User: A lone phenylalanine sits just before the glycine tail of the bacterial thiamine biosynthesis protein ThiS. How does this minibinder meet it and the surface around it?

Target sequence: MNVWVNGEARTLPEGSTLSSLLALLNLGSGPGVAVEVNAEVVRRARHPEHRLQDGDRVEIVTFVGGG

Starting binder: DLPNLSFDEAVEVMRPVFAALLGISESEYKVNFVKPESAIGKLFDETAAIFALLKVTSPEDLKKVKDPDDQRTVKEFLDTIQ

The predicted pose of the binder on its target:
């Protein structure tokens, strides 16, 4: 399936979650990462269970580490 | 009546509280481009304005937030990042 991450297209395995996407981007293990999907904030506690759909628009903001 | 902060002012207001809540040093705190018009950007800006008004500089100071609308904003933002 294909999603948009910060405006760039990415191909993900079917059944991918926000947690698996964040792990792929090396963002996934700590606090300080905020995510919205289709302009709706997804709380951190829900990332492991939020399944992505084809065409989802994901915005990721980080508050920790280098840029 | 909330103060009108620039982005740089909001980042600095949030620094000590974020570092403490995230368990990191203040030098590890870095905001990577918050979009002002995004849902996350609005929560960040509103939370920073509340913290600036009430002089919240640590997690203990969160008890200073008494207004119910401000409590809701702060809780929603913290739930996003924790």
């Amino acid at each position: 399936m294909n999603v948009w991450v910060n405006g760039e297209a990415r191909t993900l395995p079917e059944g991918s979650t926000l947690s698996s996407l964040l792990a792929l981007l090396n963002l996934g293990s700590g606090p300080g990462v905020a995510v919205e999907v289709n302009a709706e904030v997804v709380r951190r506690a829900r990332h492991p269970e939020h399944r992505l759909q084809d065409g989802d628009r994901v915005e990721i903001v980080t508050f920790v580490g280098g840029g | 009546d909330l103060p009108n902060l620039s982005f740089d002012e909001a980042v600095e207001v949030m620094r000590p509280v974020f570092a403490a809540l995230l368990g990191i040093s203040e030098s590890e705190y870095k905001v990577n481009f918050v979009k002002p018009e995004s849902a996350i950007g609005k929560l960040f800006d509103e939370t920073a304005a509340i913290f600036a008004l009430l002089k919240v500089t640590s997690p203990e100071d969160l008890k200073k937030v008494k207004d119910p609308d401000d409590q809701r904003t702060v809780k929603e933002f913290l739930d996003t990042i924790q």

Reply: However believable they look, all the structures and binding effects here are computed, not measured. That residue, target F63, is surrounded by binder F18, V31, F44, F77 and I81. A binder loop forms backbone hydrogen bonds along the target's tail, helix 2 begins against target E36, and helix 4 lies by target V41 and R43. Each variant is compared with the template, the best design so far.

User: What does Y29->F do in the binder's loop?

Reply: It is predicted to be neutral. Without its hydroxyl, the ring goes from grazing target F63 to resting against it, apparently to no advantage. The template keeps Y29.

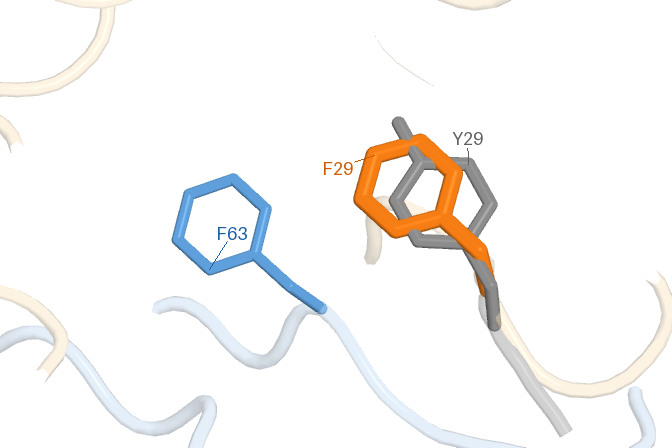
Y29->F beside target F63, with the old side chain gray, the new one orange and target residues blue. Throughout, dashed lines are the polar contacts of just the one model drawn; a bond that most other predictions lack is treated as absent in the text.

User: And E28->L, next door?

Reply: Predicted affinity holds steady, so E28 stays. Either residue hydrogen-bonds to target G65 through its backbone, which may explain the tolerance. Binder N32 loses a hydrogen bond to target T62 at no evident net cost.

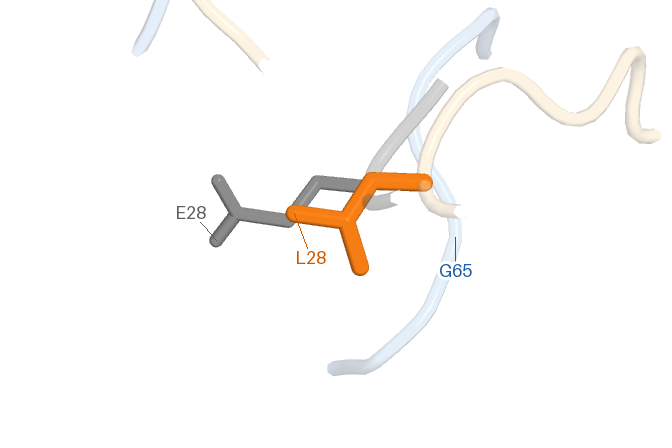
E28->L with target G65.

User: What about F33->Y?

Reply: Predicted binding is about the same, and the template is unchanged. Both rings only brush target V61 from the loop, and the added hydroxyl finds no partner on the target.

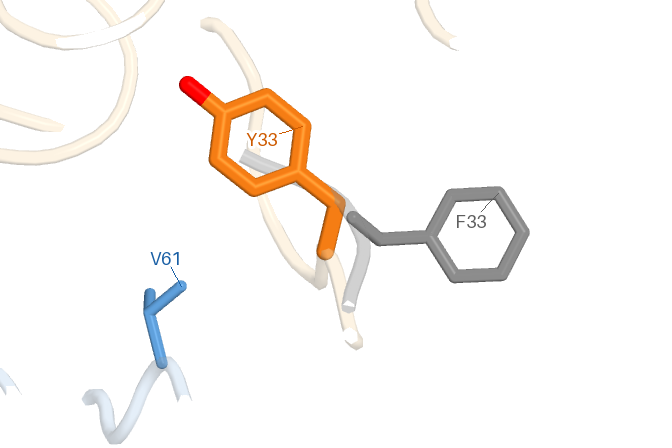
F33->Y near target V61.

User: How does E76->L in helix 4 fare?

Reply: This mutation is predicted to strengthen binding. The glutamate has no lasting target contact, whereas leucine lies against target R43, whose side chain offers a hydrocarbon stretch as well as a charge. Binder L43 also gains contact with target V41, while binder F77 loses its contact with target F63. Better nonpolar packing plausibly accounts for the gain, and L76 enters the template.

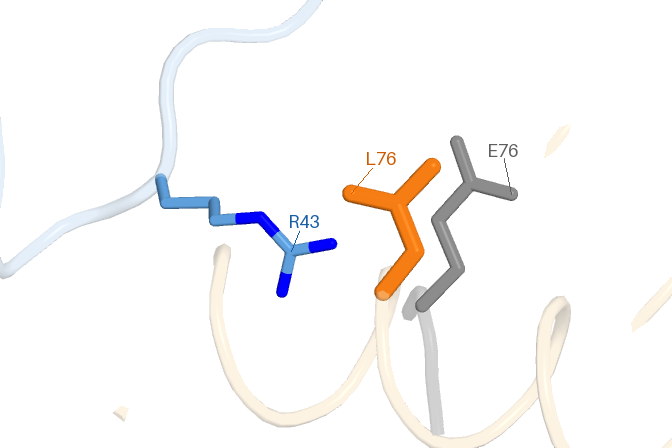
E76->L with target R43.

User: What happens with V34->M?

Reply: Predicted affinity rises, and M34 is carried forward. This loop position exchanges a contact with the target's polar N6 for one with its strand residue V61. The longer, flexible methionine probably reaches a surface better suited to a hydrophobic side chain.

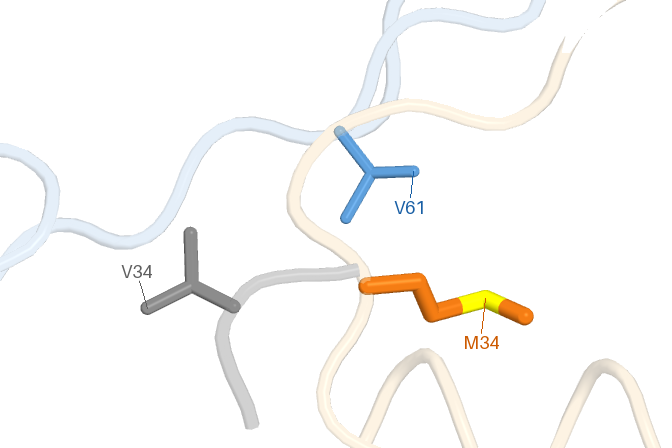
V34->M with target V61, the old binder laid onto the new pose.

User: And F18->L in helix 1?

Reply: The variant is predicted to bind better and becomes the template. Leucine touches target F63 just as phenylalanine does, and binder F77 regains its contact with that ring. A smaller residue may let the neighbouring side chains settle around it more comfortably.

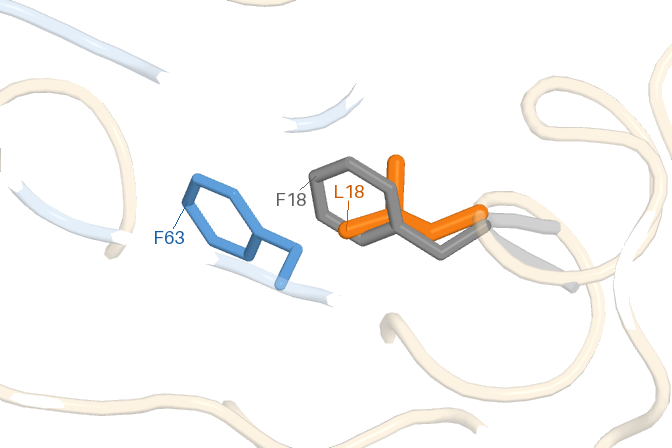
F18->L beside target F63.

User: What does T80->Y do?

Reply: It is predicted to destabilize the complex severely. Threonine in helix 4 sits against the target's small A34, while tyrosine meets target V41 and R43 instead. Binder L76 loses both of those residues, and binder D79 loses its packing against target R43. The large ring seems to displace useful neighbours, and a new hydrogen bond from binder S38 to target E36 does not compensate. T80 stays.

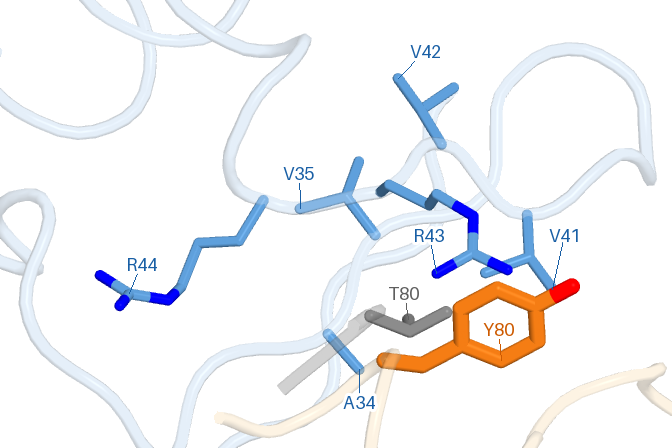
T80->Y among target A34, V41, R43 and nearby residues.

User: How about binder A39->L, at the start of helix 2?

Reply: Predicted affinity falls sharply, so alanine remains. The backbone hydrogen bond to target E36 survives, and leucine adds contact with target V41, as does binder T80. However, binder L76 comes away from target V41 and R43, and binder D79 loses its backbone hydrogen bond with target R44. Bulk here may compete with helix 4 for the same patch.

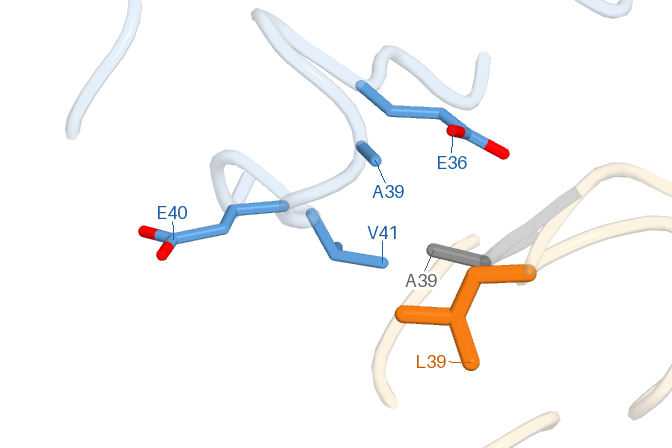
Binder A39->L with target E36, A39, E40 and V41.

User: And F44->I, further along that helix?

Reply: It is predicted to weaken binding, and the template keeps F44. Isoleucine still reaches target F63, but a shorter, branched side chain probably covers it less well than an aromatic ring. Target V41 also trades binder L76 for T80, while binder S38 gains a hydrogen bond to target E36.

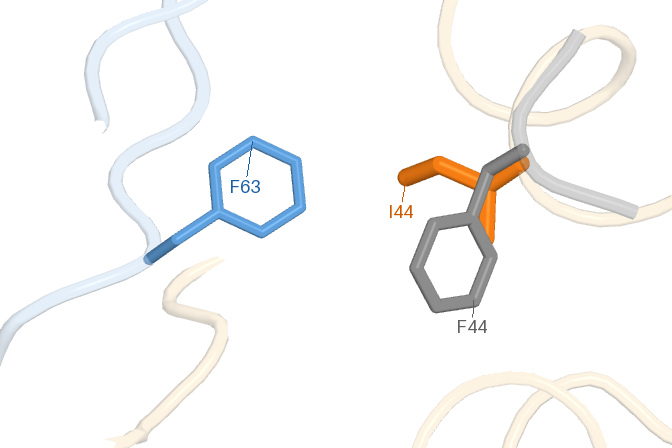
F44->I beside target F63.

User: What comes of V31->F?

Reply: This variant is predicted to bind worse and is set aside. Valine contacts target F63, and phenylalanine contacts both that ring and target V61, so the contacts alone do not explain the decline. Crowding in the loop that follows the target's tail is one possibility.

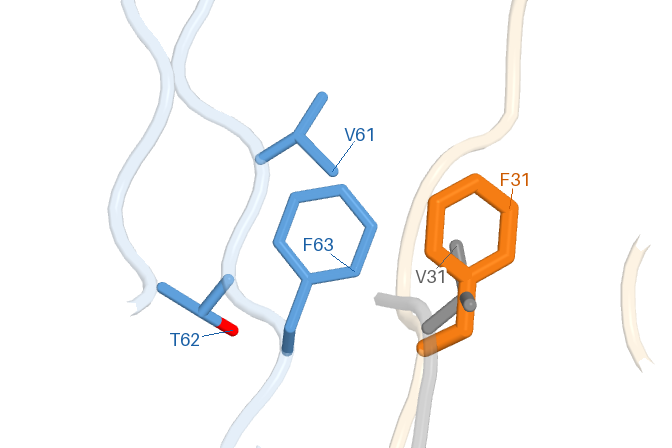
V31->F with target V61, T62 and F63.

User: What about binder L43->M in helix 2?

Reply: The mutation is predicted to be strongly deleterious, so L43 stays. In this template, either side chain only skims target V41. With methionine, though, binder L76 loses target V41 and R43, and binder D79 stops packing against target R43. New contacts from binder S38 to target E36 and binder T80 to target V41 do not rescue it. Leucine may act indirectly, by positioning helix 4.

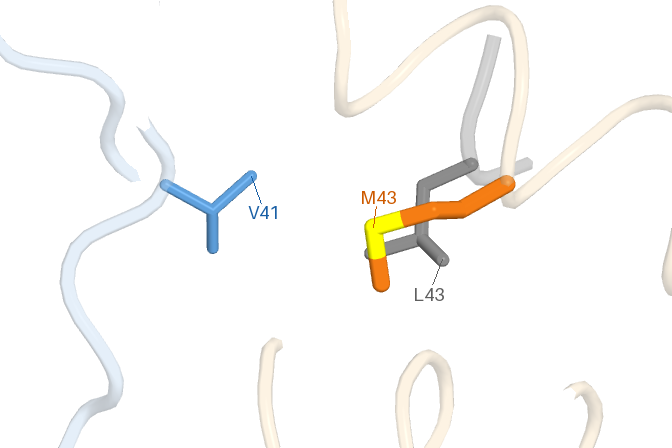
L43->M near target V41.

User: How does binder A39->V compare with the template?

Reply: It is predicted to destabilize the complex and is not kept. Valine preserves the backbone bond to target E36 and touches target V41, with the same losses at binder L76 and D79 that leucine brings. Its milder penalty fits the idea of limited room.

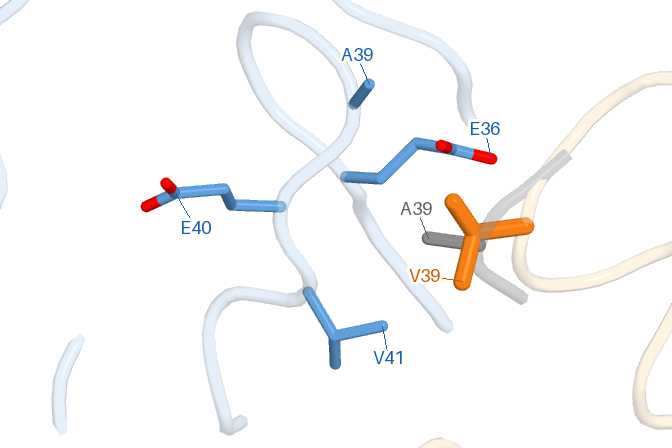
Binder A39->V with target E36, A39, E40 and V41.

User: And L76->Q?

Reply: Predicted affinity falls. Leucine covers target V41 and R43, whereas glutamine makes no stable target contact. Binder D79 loses its salt bridge to target R43, and binder T80 shifts from target A34 to V41. Since glutamine, like glutamate, fails to engage, leucine's advantage probably comes from nonpolar packing more than from removing a charge. L76 is retained.

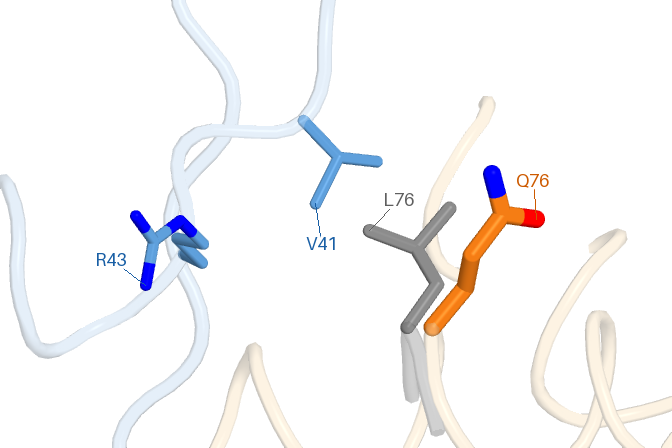
L76->Q with target V41 and R43.

User: What does binder A39->P do?

Reply: It is predicted to be deleterious, and alanine again stays. Proline rests against target E36 but loses the hydrogen bond, consistent with its lack of a backbone NH. Binder S38 bonds to that glutamate instead, yet packing is lost between binder L76 and target V41, and between binder D79 and target R43. Leucine, valine and proline all disturb helix 4's contacts, so size probably matters alongside the NH.

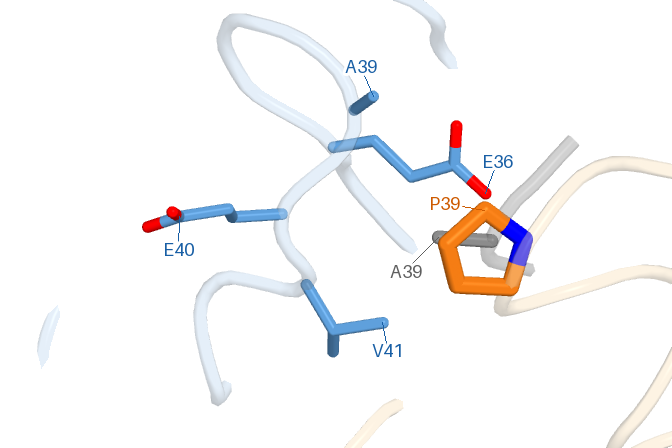
Binder A39->P with target E36, A39, E40 and V41.

User: What about S38->A, just before helix 2?

Reply: It is predicted to weaken binding greatly, so S38 remains. Both residues make only marginal contact with target E36, although binder L18 loses target F63 in the variant. The local contacts hardly explain so large an effect. The serine hydroxyl might cap helix 2 or help hold target E36, to which it bonds in several other variants.

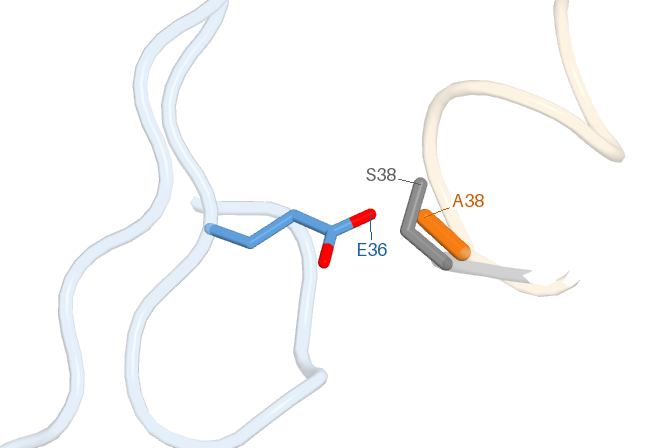
S38->A near target E36.

User: And S38->D?

Reply: The variant is predicted to bind far worse and is dropped. Serine lightly touches target E36, but with aspartate the complex cannot be modelled reliably, so its contacts are unknown. Aspartate often caps helices well, which suggests that capping alone is not enough. Its negative charge may repel target E36.

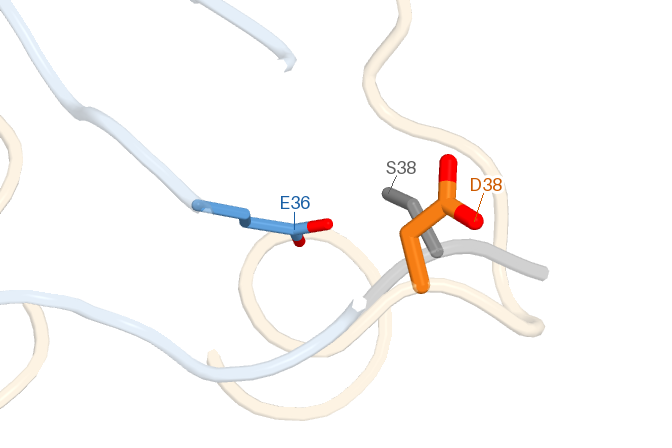
S38->D with target E36.

User: Which design comes out best, and what does this target want from a binder?

Reply: The best carries F18->L + V34->M + E76->L and is predicted to bind far better than the start, with a confidently modelled interface.

Final binder: DLPNLSFDEAVEVMRPVLAALLGISESEYKVNFMKPESAIGKLFDETAAIFALLKVTSPEDLKKVKDPDDQRTVKLFLDTIQ

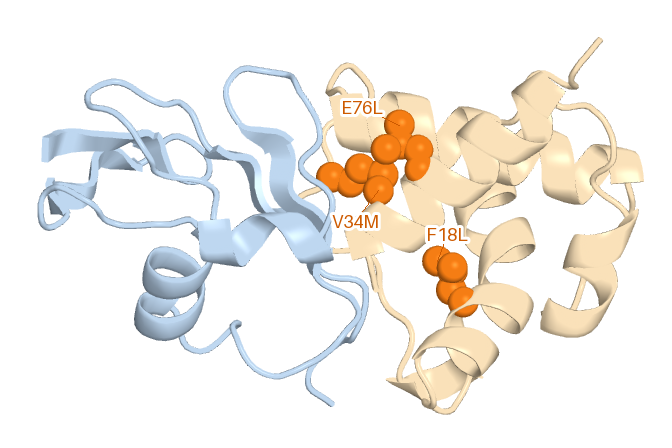
The whole final complex, target pale blue and binder pale orange, with the side chains of F18->L + V34->M + E76->L as orange spheres.

The predictions favor a fitted hydrophobic pocket around target F63, with leucine at binder position 18, valine at 31 and an aromatic ring at 44, joined by F77 and I81. Flexible binder M34 reaches both that ring and target V61. Binder E28, K30 and N32 hold the target's tail through backbone hydrogen bonds, and binder K35 pairs with target E59.

At target E36, they favor the backbone hydrogen bonds of binder A39 and I40, with a small side chain at 39 and serine at 38. At target V41 and R43, they favor nonpolar binder L76 beside salt-bridging D79, with compact T80 and with leucine kept at binder position 43.

They argue against added bulk at binder positions 31, 39 and 80, polar residues at 76, proline at 39, and alanine or aspartate at 38. A new contact is not enough to raise predicted affinity, especially when it costs the neighbouring residues theirs.